# Side-chain changes in a minibinder for a BadM/Rrf2 family regulator

The target is a bacterial transcriptional regulator of the BadM/Rrf2 family.

Target sequence: MKVLTKNTDYAIRALLALAAEKGSYLSAKAIASGQDIPYQFLRRLLQEMIRHNLIVSKEGARGGFMLEKDPDAITVTQLIEIFQGKVQVSECMFRKQICGNRSRCVLRHEIMRIEQVVQSEFEKVTIGKLLRDLEAANRK

Starting binder sequence: SEEEKRRLFHEHMNRYVLWAEKNGMTLQDVDRIAATNGVDAAPGMDEEQLDRLFARMREEWLSQ

This is the structural model for those sequences.
């Protein structure tokens, strides 16, 4: 079971790099190198971040990408929805099946409850919180 | 070396993402194919393993 996909993983890494340099533009190459993200993958992710107003771009020698949205307003739940879709614990037949079987219906209810708990917990995790945690870890 | 394997992974992934874009794959399509083929293990693979992995991913998309 995998809650976060490559899209979301790489997006969080990129946003953390941008949040750490708030007020400055970073090139895609600097983000890719610093966060160990394949450059072409990052390029596509940055385009989506612009479409969702998370970052802005600037052309030129001093250009690049800069965080536009408050890092404390960017939740992991929002990033999951942008880059991988709704939070899902199970991708099996339970989500696509109409509950014609009572046993599957009761299991489906519990899976949905767990997914809501996961979503709720990720709403508490923001880029800003992750940045502060990273900065605290680096001081040790 | 770990640096060489990381570089090889980036090269293969970069080629794949460019191919995916030209073949009409969305970012969600890229995620789905990657998840079903275990791309998380790719950074530790050698050249031959990476070739097989990404070839399998391309074939899976083309067969849909």
């Amino acid at each position: 079971m995998k809650v976060l996909t490559k899209n979301t993983d790489y997006a969080i890494r990129a946003l953390l790099a941008l949040a750490a340099e708030k007020g400055s533009y970073l090139s895609a190459k600097a983000i890719a190198s610093g966060q160990d993200i394949p450059y072409q993958f990052l390029r596509r992710l940055l385009q989506e971040m612009i479409r969702h107003n998370l970052i802005v771009s600037k052309e030129g020698a001093r250009g690049g990408f800069m965080l536009e949205k408050d890092p404390d307003a960017i939740t992991v739940t929002q990033l999951i929805e942008i880059f991988q879709g709704k939070v899902q614990v199970s991708e099996c037949m339970f989500r696509k099946q109409i509950c014609g079987n009572r046993s599957r219906c009761v299991l489906r209810h519990e899976i949905m409850r767990i997914e809501q708990v996961v979503q709720s917990e990720f709403e508490k995790v923001t880029i800003g919180k992750l940045l502060r945690d990273l900065e605290a870890a680096n001081r040790k | 070396s770990e640096e060489e394997k990381r570089r090889l992974f980036h090269e293969h992934m970069n080629r794949y993402v460019l191919w995916a874009e030209k073949n009409g794959m969305t970012l969600q399509d890229v995620d789905r194919i990657a998840a079903t083929n275990g791309v998380d293990a790719a950074p530790g693979m050698d050249e031959e393993q990476l070739d097989r992995l990404f070839a399998r991913m391309r074939e899976e998309w083309l067969s849909q």

All structures and binding outcomes here are computed predictions, and none has been measured.

## 1. H10->F/Y16->F/D31->N

The variant H10->F/Y16->F/D31->N is expected to reduce affinity sharply relative to its parent, the starting design. In the parent, H10 on the binder's first helix hydrogen-bonds to target D36 and rests against I37 and P38. Binder D31, on the second helix, hydrogen-bonds to target T5 and N7 and to the backbone of K6 and N7. Binder Y16 makes no consistent contact.

Phenylalanine cannot replace histidine's hydrogen bond, and asparagine lacks the charge that makes aspartate a strong acceptor. Either loss could matter, but the variant has no reliable predicted placement, so its new contacts are unknown.

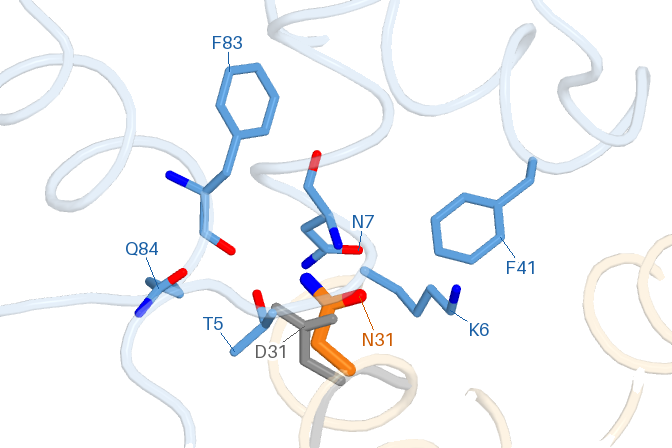
D31->N overlaid on the parent's pose near target T5, K6 and N7, with the old side chain gray, the new one orange and target residues blue. Each close-up shows one of several predicted models, with close polar atoms joined by dashes; the text counts only contacts that most of the models share.

## 2. H10->Y/Q28->G

H10->Y/Q28->G is expected to reduce affinity greatly, and the binder's position becomes uncertain. Tyrosine can hydrogen-bond, but its longer reach may not suit target D36. Binder Q28 only grazes target N7 and the F83 to G85 stretch, so glycine removes little contact, although it could loosen the second helix. The two effects cannot be separated.

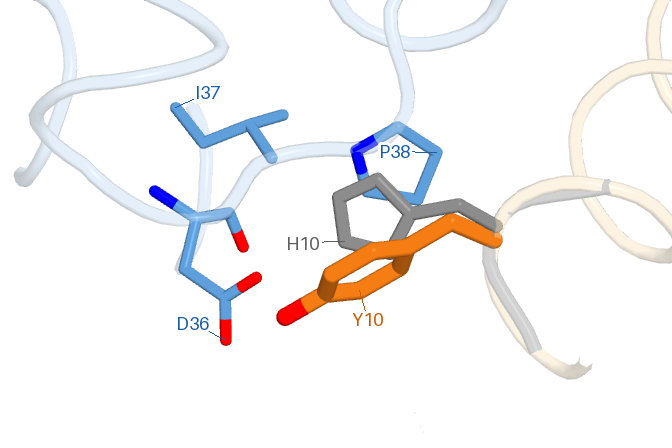
H10->Y laid onto the parent's pose beside target D36, I37 and P38.

## 3. F9->W/E21->Y/Q28->K

With F9->W/E21->Y/Q28->K, a large reduction in affinity is expected. In the parent, binder F9 lies against target P38, while binder E21, farther along the first helix, forms a salt bridge with target R43 and leans on R44. Tyrosine gives up the negative charge facing these arginines, tryptophan adds bulk near the proline, and lysine adds positive charge. The lost salt bridge is a plausible cause, though there is no dependable modelled complex to check.

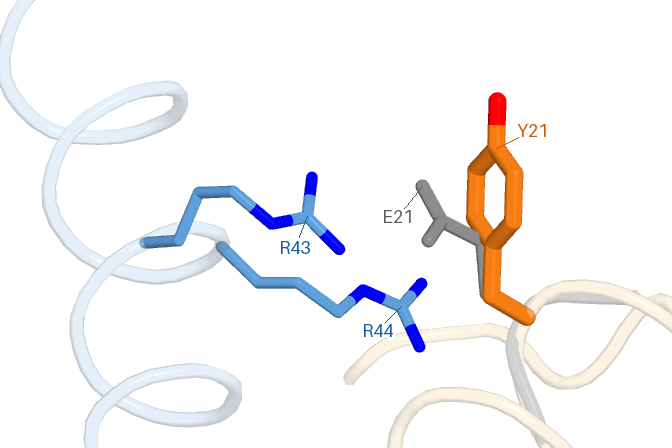
E21->Y superimposed on the parent's pose with target R43 and R44.

## 4. R6->K/L18->E/L27->D

Together, R6->K/L18->E/L27->D are expected to reduce affinity severely. Binder R6 normally pairs with target D36, and binder L18 touches target Q40. Binder L27, on the second helix, nestles against target R44, L45 and E48, while its backbone hydrogen-bonds to target N7.

The variant finds no convincing binding position. Lysine at least keeps arginine's charge, whereas both leucines become acids. Aspartate looks especially awkward beside the target's nonpolar L45 and negative E48, but that is a chemical inference.

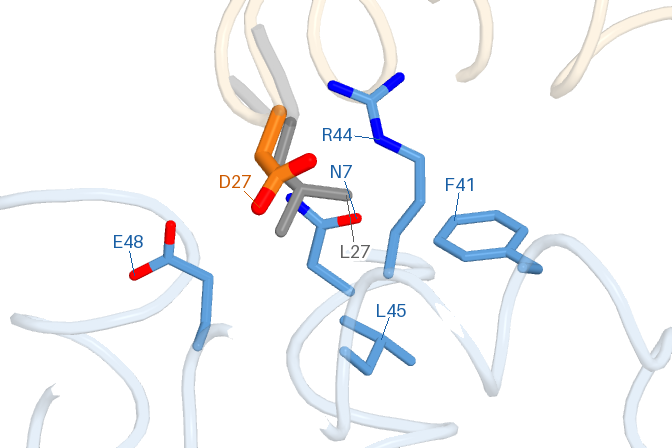
L27->D placed on the parent's pose among target N7, F41, R44, L45 and E48.

## 5. V17->N/D31->N

Affinity is expected to be much reduced by V17->N/D31->N. Binder V17, on the first helix, sits against target Q40, F41 and R44, and a short polar asparagine may cover that aromatic ring poorly. The second change again neutralizes the aspartate facing target T5 to N7. With the placement unresolved and D31->N never tried alone, neither change can take the blame.

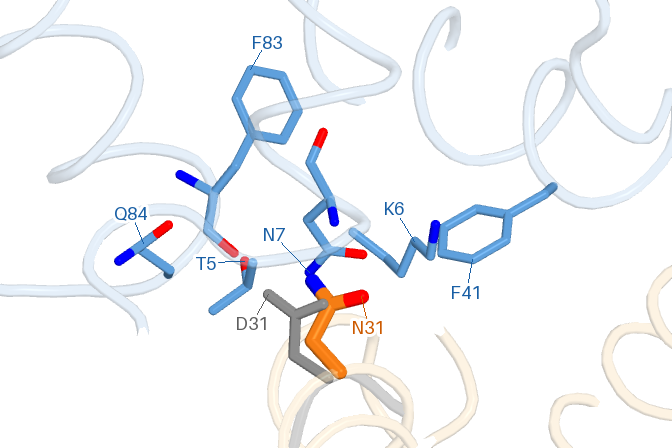
D31->N shown on the parent's pose near target T5, K6 and N7.

## 6. A20->K/Q28->E

The pair A20->K/Q28->E is expected to reduce affinity substantially. Both binder positions are peripheral: A20 just brushes target R44, and Q28 skims the region around target Q84. A lysine near the arginine could be repelled, but the parent's light contacts do not explain so large an effect, and the variant's own contacts cannot be assigned.

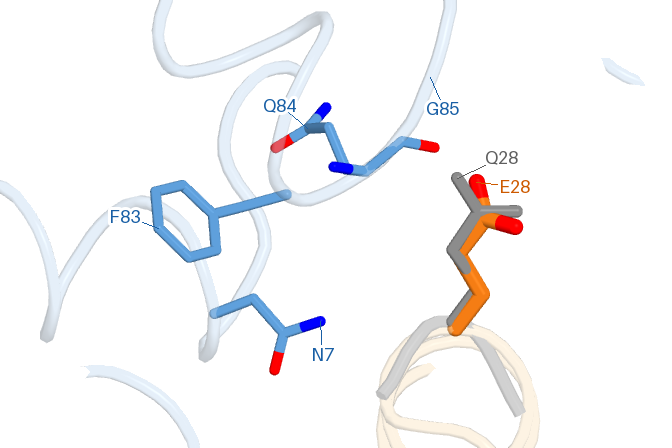
Q28->E overlaid on the parent's pose beside target N7, F83, Q84 and G85.

## 7. V17->Q/N37->S

V17->Q/N37->S is expected to enhance affinity. Binder Q17 keeps valine's contacts with target Q40, F41 and R44 and adds a hydrogen bond to R44. Glutamine is one methylene longer than asparagine, which may let it cover the surface and still reach a polar partner. Binder position 37 has no lasting contact before or after.

Elsewhere, binder L27 trades target E48 for F41, and binder V39 reaches target K6. Binder V30 loses target F41, and binder D31 loses its bond to the target K6 backbone. Position 17 offers the more visible explanation, but it is not isolated. Both changes carry forward into the new parent.

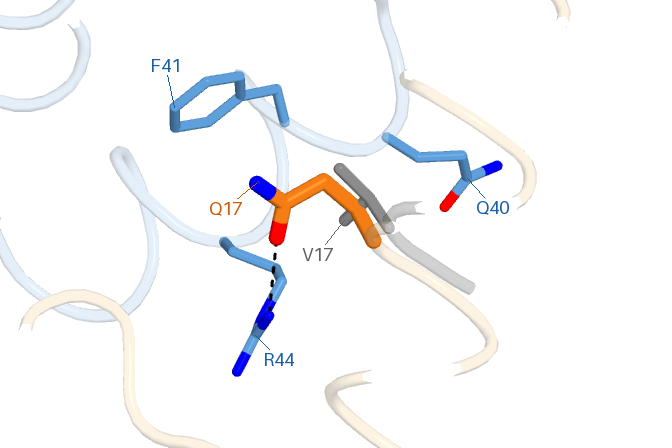
V17->Q with target Q40, F41 and R44.

## 8. H10->L/A20->Y

Against the new parent, H10->L/A20->Y is expected to reduce affinity steeply. Leucine might still cover target I37 and P38, but it cannot hydrogen-bond to D36. Tyrosine puts a large ring where alanine only just meets target R44. Lost bonding and crowding are both possible, and the modelled arrangement is too uncertain to distinguish them.

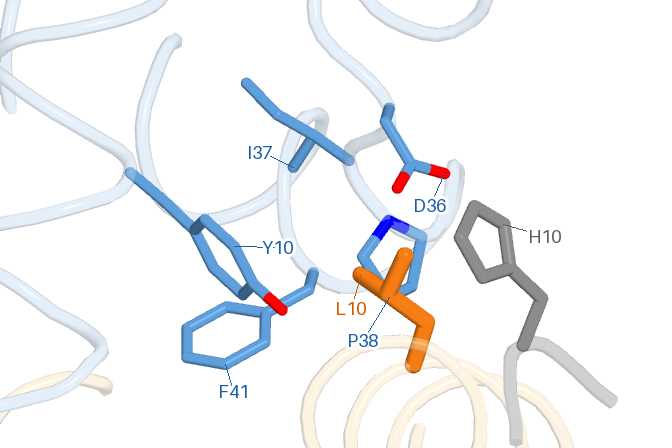
H10->L laid onto the parent's pose near target D36, I37, P38 and F41.

## 9. E21->D/L27->Q

A major reduction in affinity is expected from E21->D/L27->Q. Aspartate keeps the charge of binder E21 but may be too short to reach target R43. Glutamine brings a polar amide to where binder L27 meets target F41, R44 and L45, a spot that seems to suit hydrocarbon. No trustworthy complex emerges to confirm either idea.

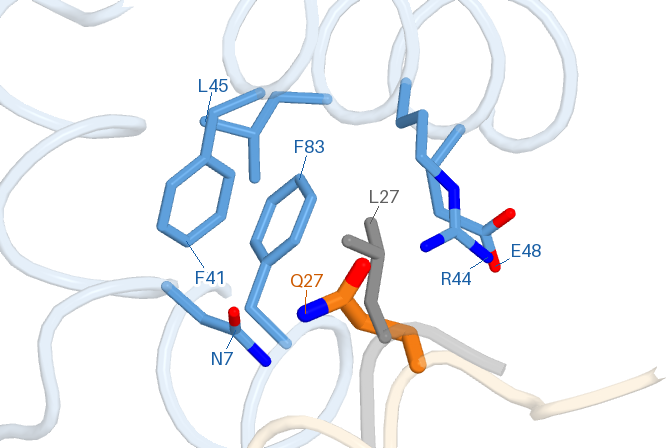
L27->Q superimposed on the parent's pose among target F41, R44, L45 and E48.

## 10. H10->I/E21->D

H10->I/E21->D is expected to reduce affinity by a wide margin, leaving the binding geometry undefined. Isoleucine has no side-chain donor for target D36, and its branched shape differs from the flat ring that lies along target I37 and P38. With the acid facing target R43 also shortened, the first helix may lose its hold at two separate points.

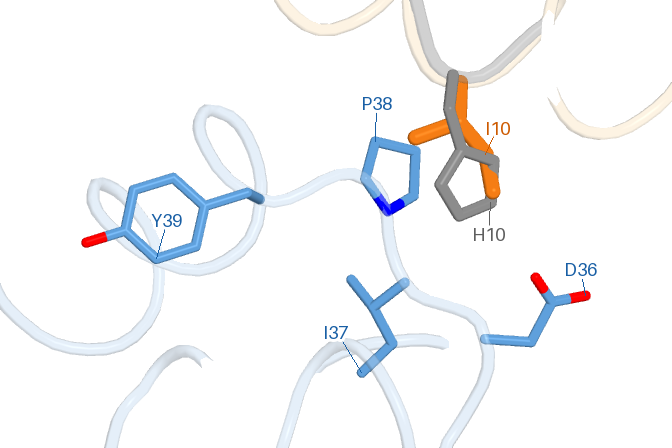
H10->I placed on the parent's pose beside target D36, I37, P38 and Y39.

## 11. Q17->G/D40->W

Combining Q17->G/D40->W is expected to reduce affinity strongly. Glycine retains only faint contact with target Q40 and F41 and loses the hydrogen bond to R44. On the binder's third helix, W40 settles against target K6 and Y10, but the salt bridge that aspartate made with target K2 is gone.

Binder V30 replaces L27 against target F41, binder V39 leaves target K6, and binder D31 gains a bond to the target N7 backbone. The new contacts apparently do not repay the losses, and glycine may also destabilize the first helix.

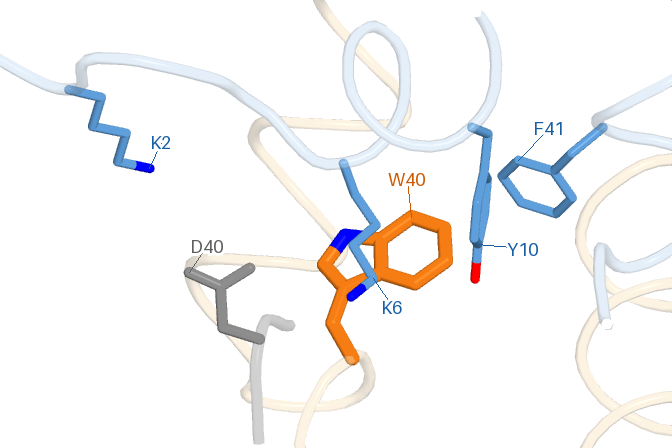
D40->W with target K2, K6, Y10 and F41.

## 12. Q17->V/N23->R/D51->E

For Q17->V/N23->R/D51->E, the expectation is greatly reduced affinity. The restored valine still contacts target Q40, F41 and R44 but lacks glutamine's hydrogen bond. Binder positions 23 and 51, on the first and fourth helices, make no persistent target contact in either form.

Binder D31 even gains bonds to the backbone of target K6 and N7, and binder D40 gains a salt bridge to target K6. The missing hydrogen bond may contribute, but the contacts do not account for the size of the drop.

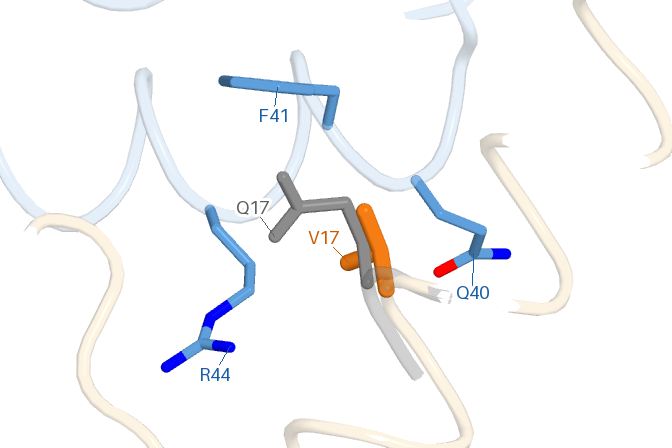
Q17->V beside target Q40, F41 and R44.

## 13. R6->Y/F9->D/T26->W

The changes R6->Y/F9->D/T26->W are expected to reduce affinity heavily. Tyrosine cannot form binder R6's salt bridge with target D36. Aspartate removes the ring covering target P38 and adds negative charge near that same acidic site. Binder T26, in the loop before the second helix, has only glancing contact with target R44, and tryptophan may not fit there. These remain possibilities, since the variant cannot be placed with confidence.

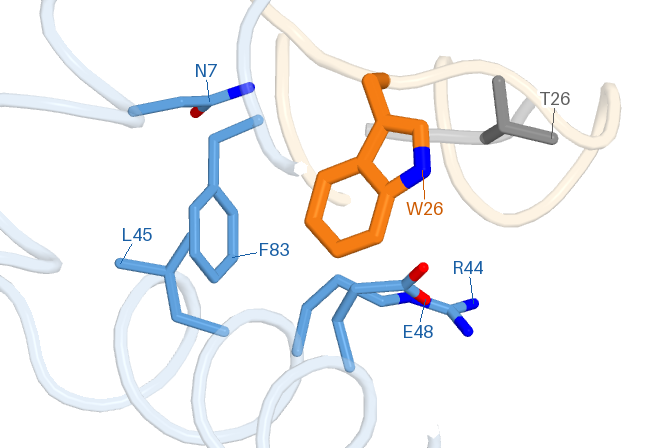
T26->W overlaid on the parent's pose near target R44, L45 and E48.

## 14. Q17->M/Q28->F/A34->M

Enhanced affinity is expected from Q17->M/Q28->F/A34->M. In the parent, binder Q28 touches target Q84 and hydrogen-bonds to the I82 backbone. Phenylalanine gives up that bond and lies across target I82, F83 and Q84. Also on the second helix, binder M34 reaches target F41, where alanine made no regular contact.

Binder M17 keeps target Q40 and F41 but lets go of R44, so that hydrogen bond is dispensable in this setting. Binder L27 loses target F41, binder D31 gains a bond to the target N7 backbone, and binder D40 adds a salt bridge to target K6. Broader burial of nonpolar surface is a reasonable explanation, with no single change proven responsible. All three enter the new parent.

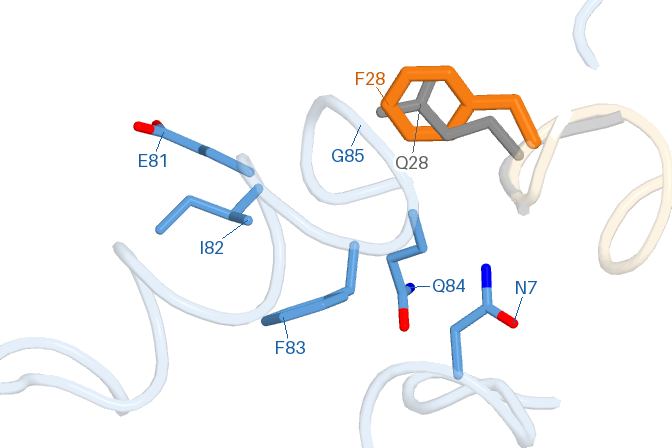
Q28->F with target N7 and the stretch from E81 to G85.

## 15. H10->K/F28->Q/D40->Q

H10->K/F28->Q/D40->Q is expected to reduce affinity. Binder K10 forms a salt bridge with target D36 and keeps P38, but loses I37. Meanwhile binder R6 loses its own bridge to target D36, so one ion pair simply replaces another.

Binder Q28 retains only target Q84 from the patch that phenylalanine covered. Neutral binder Q40 forfeits the salt bridges to target K2 and K6 and scarcely reaches K2. Any of the three sites could contribute to the decline.

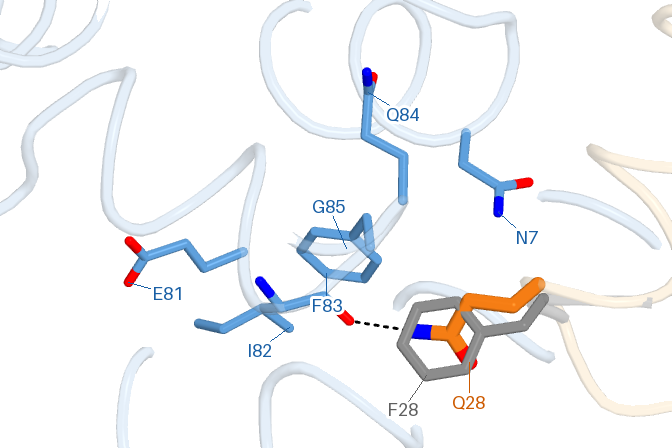
F28->Q beside target I82, F83 and Q84.

## 16. N14->I/M17->E/E21->W

Affinity is expected to be sharply reduced with N14->I/M17->E/E21->W. Binder N14, midway along the first helix, contacts target P38 and Q40 and hydrogen-bonds to the backbone of Y39 and Q40, which an isoleucine side chain cannot do. Glutamate puts a charge beside target F41, and tryptophan removes the partner of target R43. The prediction settles on no clear binding mode, so the individual costs are unknown.

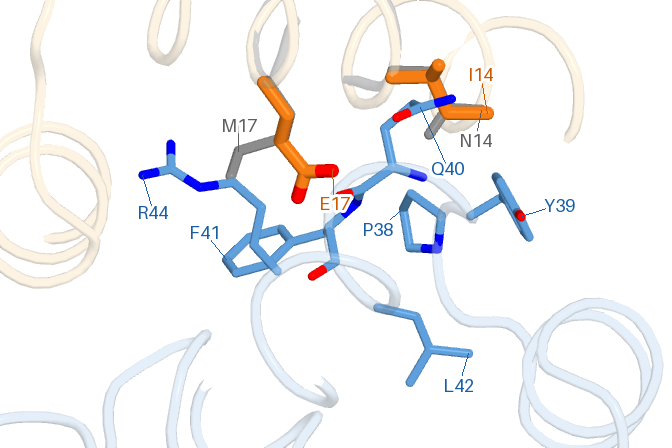
N14->I/M17->E laid onto the parent's pose near target P38, Y39, Q40, F41 and R44.

## The final design and what the predictions favor

The best design is variant 14, with far better predicted affinity than the start and a confidently modelled interface. Its net changes are V17->M/Q28->F/A34->M/N37->S.

Final sequence: SEEEKRRLFHEHMNRYMLWAEKNGMTLFDVDRIMATSGVDAAPGMDEEQLDRLFARMREEWLSQ

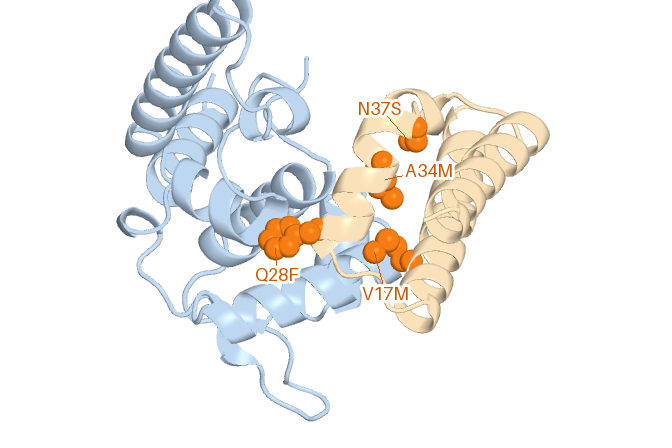
The final complex, with the target pale blue, the binder pale orange and side chains that differ from the start as orange spheres.

The predictions favor nonpolar coverage of target F41 by binder M13, M17, V30 and M34. They also favor leucine at binder position 27 against target L45, and an aromatic ring at position 28 against target I82 and F83. Binder position 17 seems to suit a long, uncharged side chain, as glutamine and methionine each appear in an improved variant.

Around that center, they favor keeping the polar partners. Binder R6 and H10 engage target D36, and binder N14 bonds to the target backbone at Y39 and Q40. Three binder acids complete the interface: E21 faces target R43, D31 faces target T5 and N7, and D40 faces target K2 and K6.

The predictions disfavor variants that replace binder R6, H10 or N14, neutralize those acids, shorten E21, make L27 polar, or put glycine, asparagine or glutamate at position 17. Because these changes all come in combinations, each preference is an inference. Overall, the predictions favor extending nonpolar contact while preserving the surrounding charge pairs and hydrogen-bonding anchors.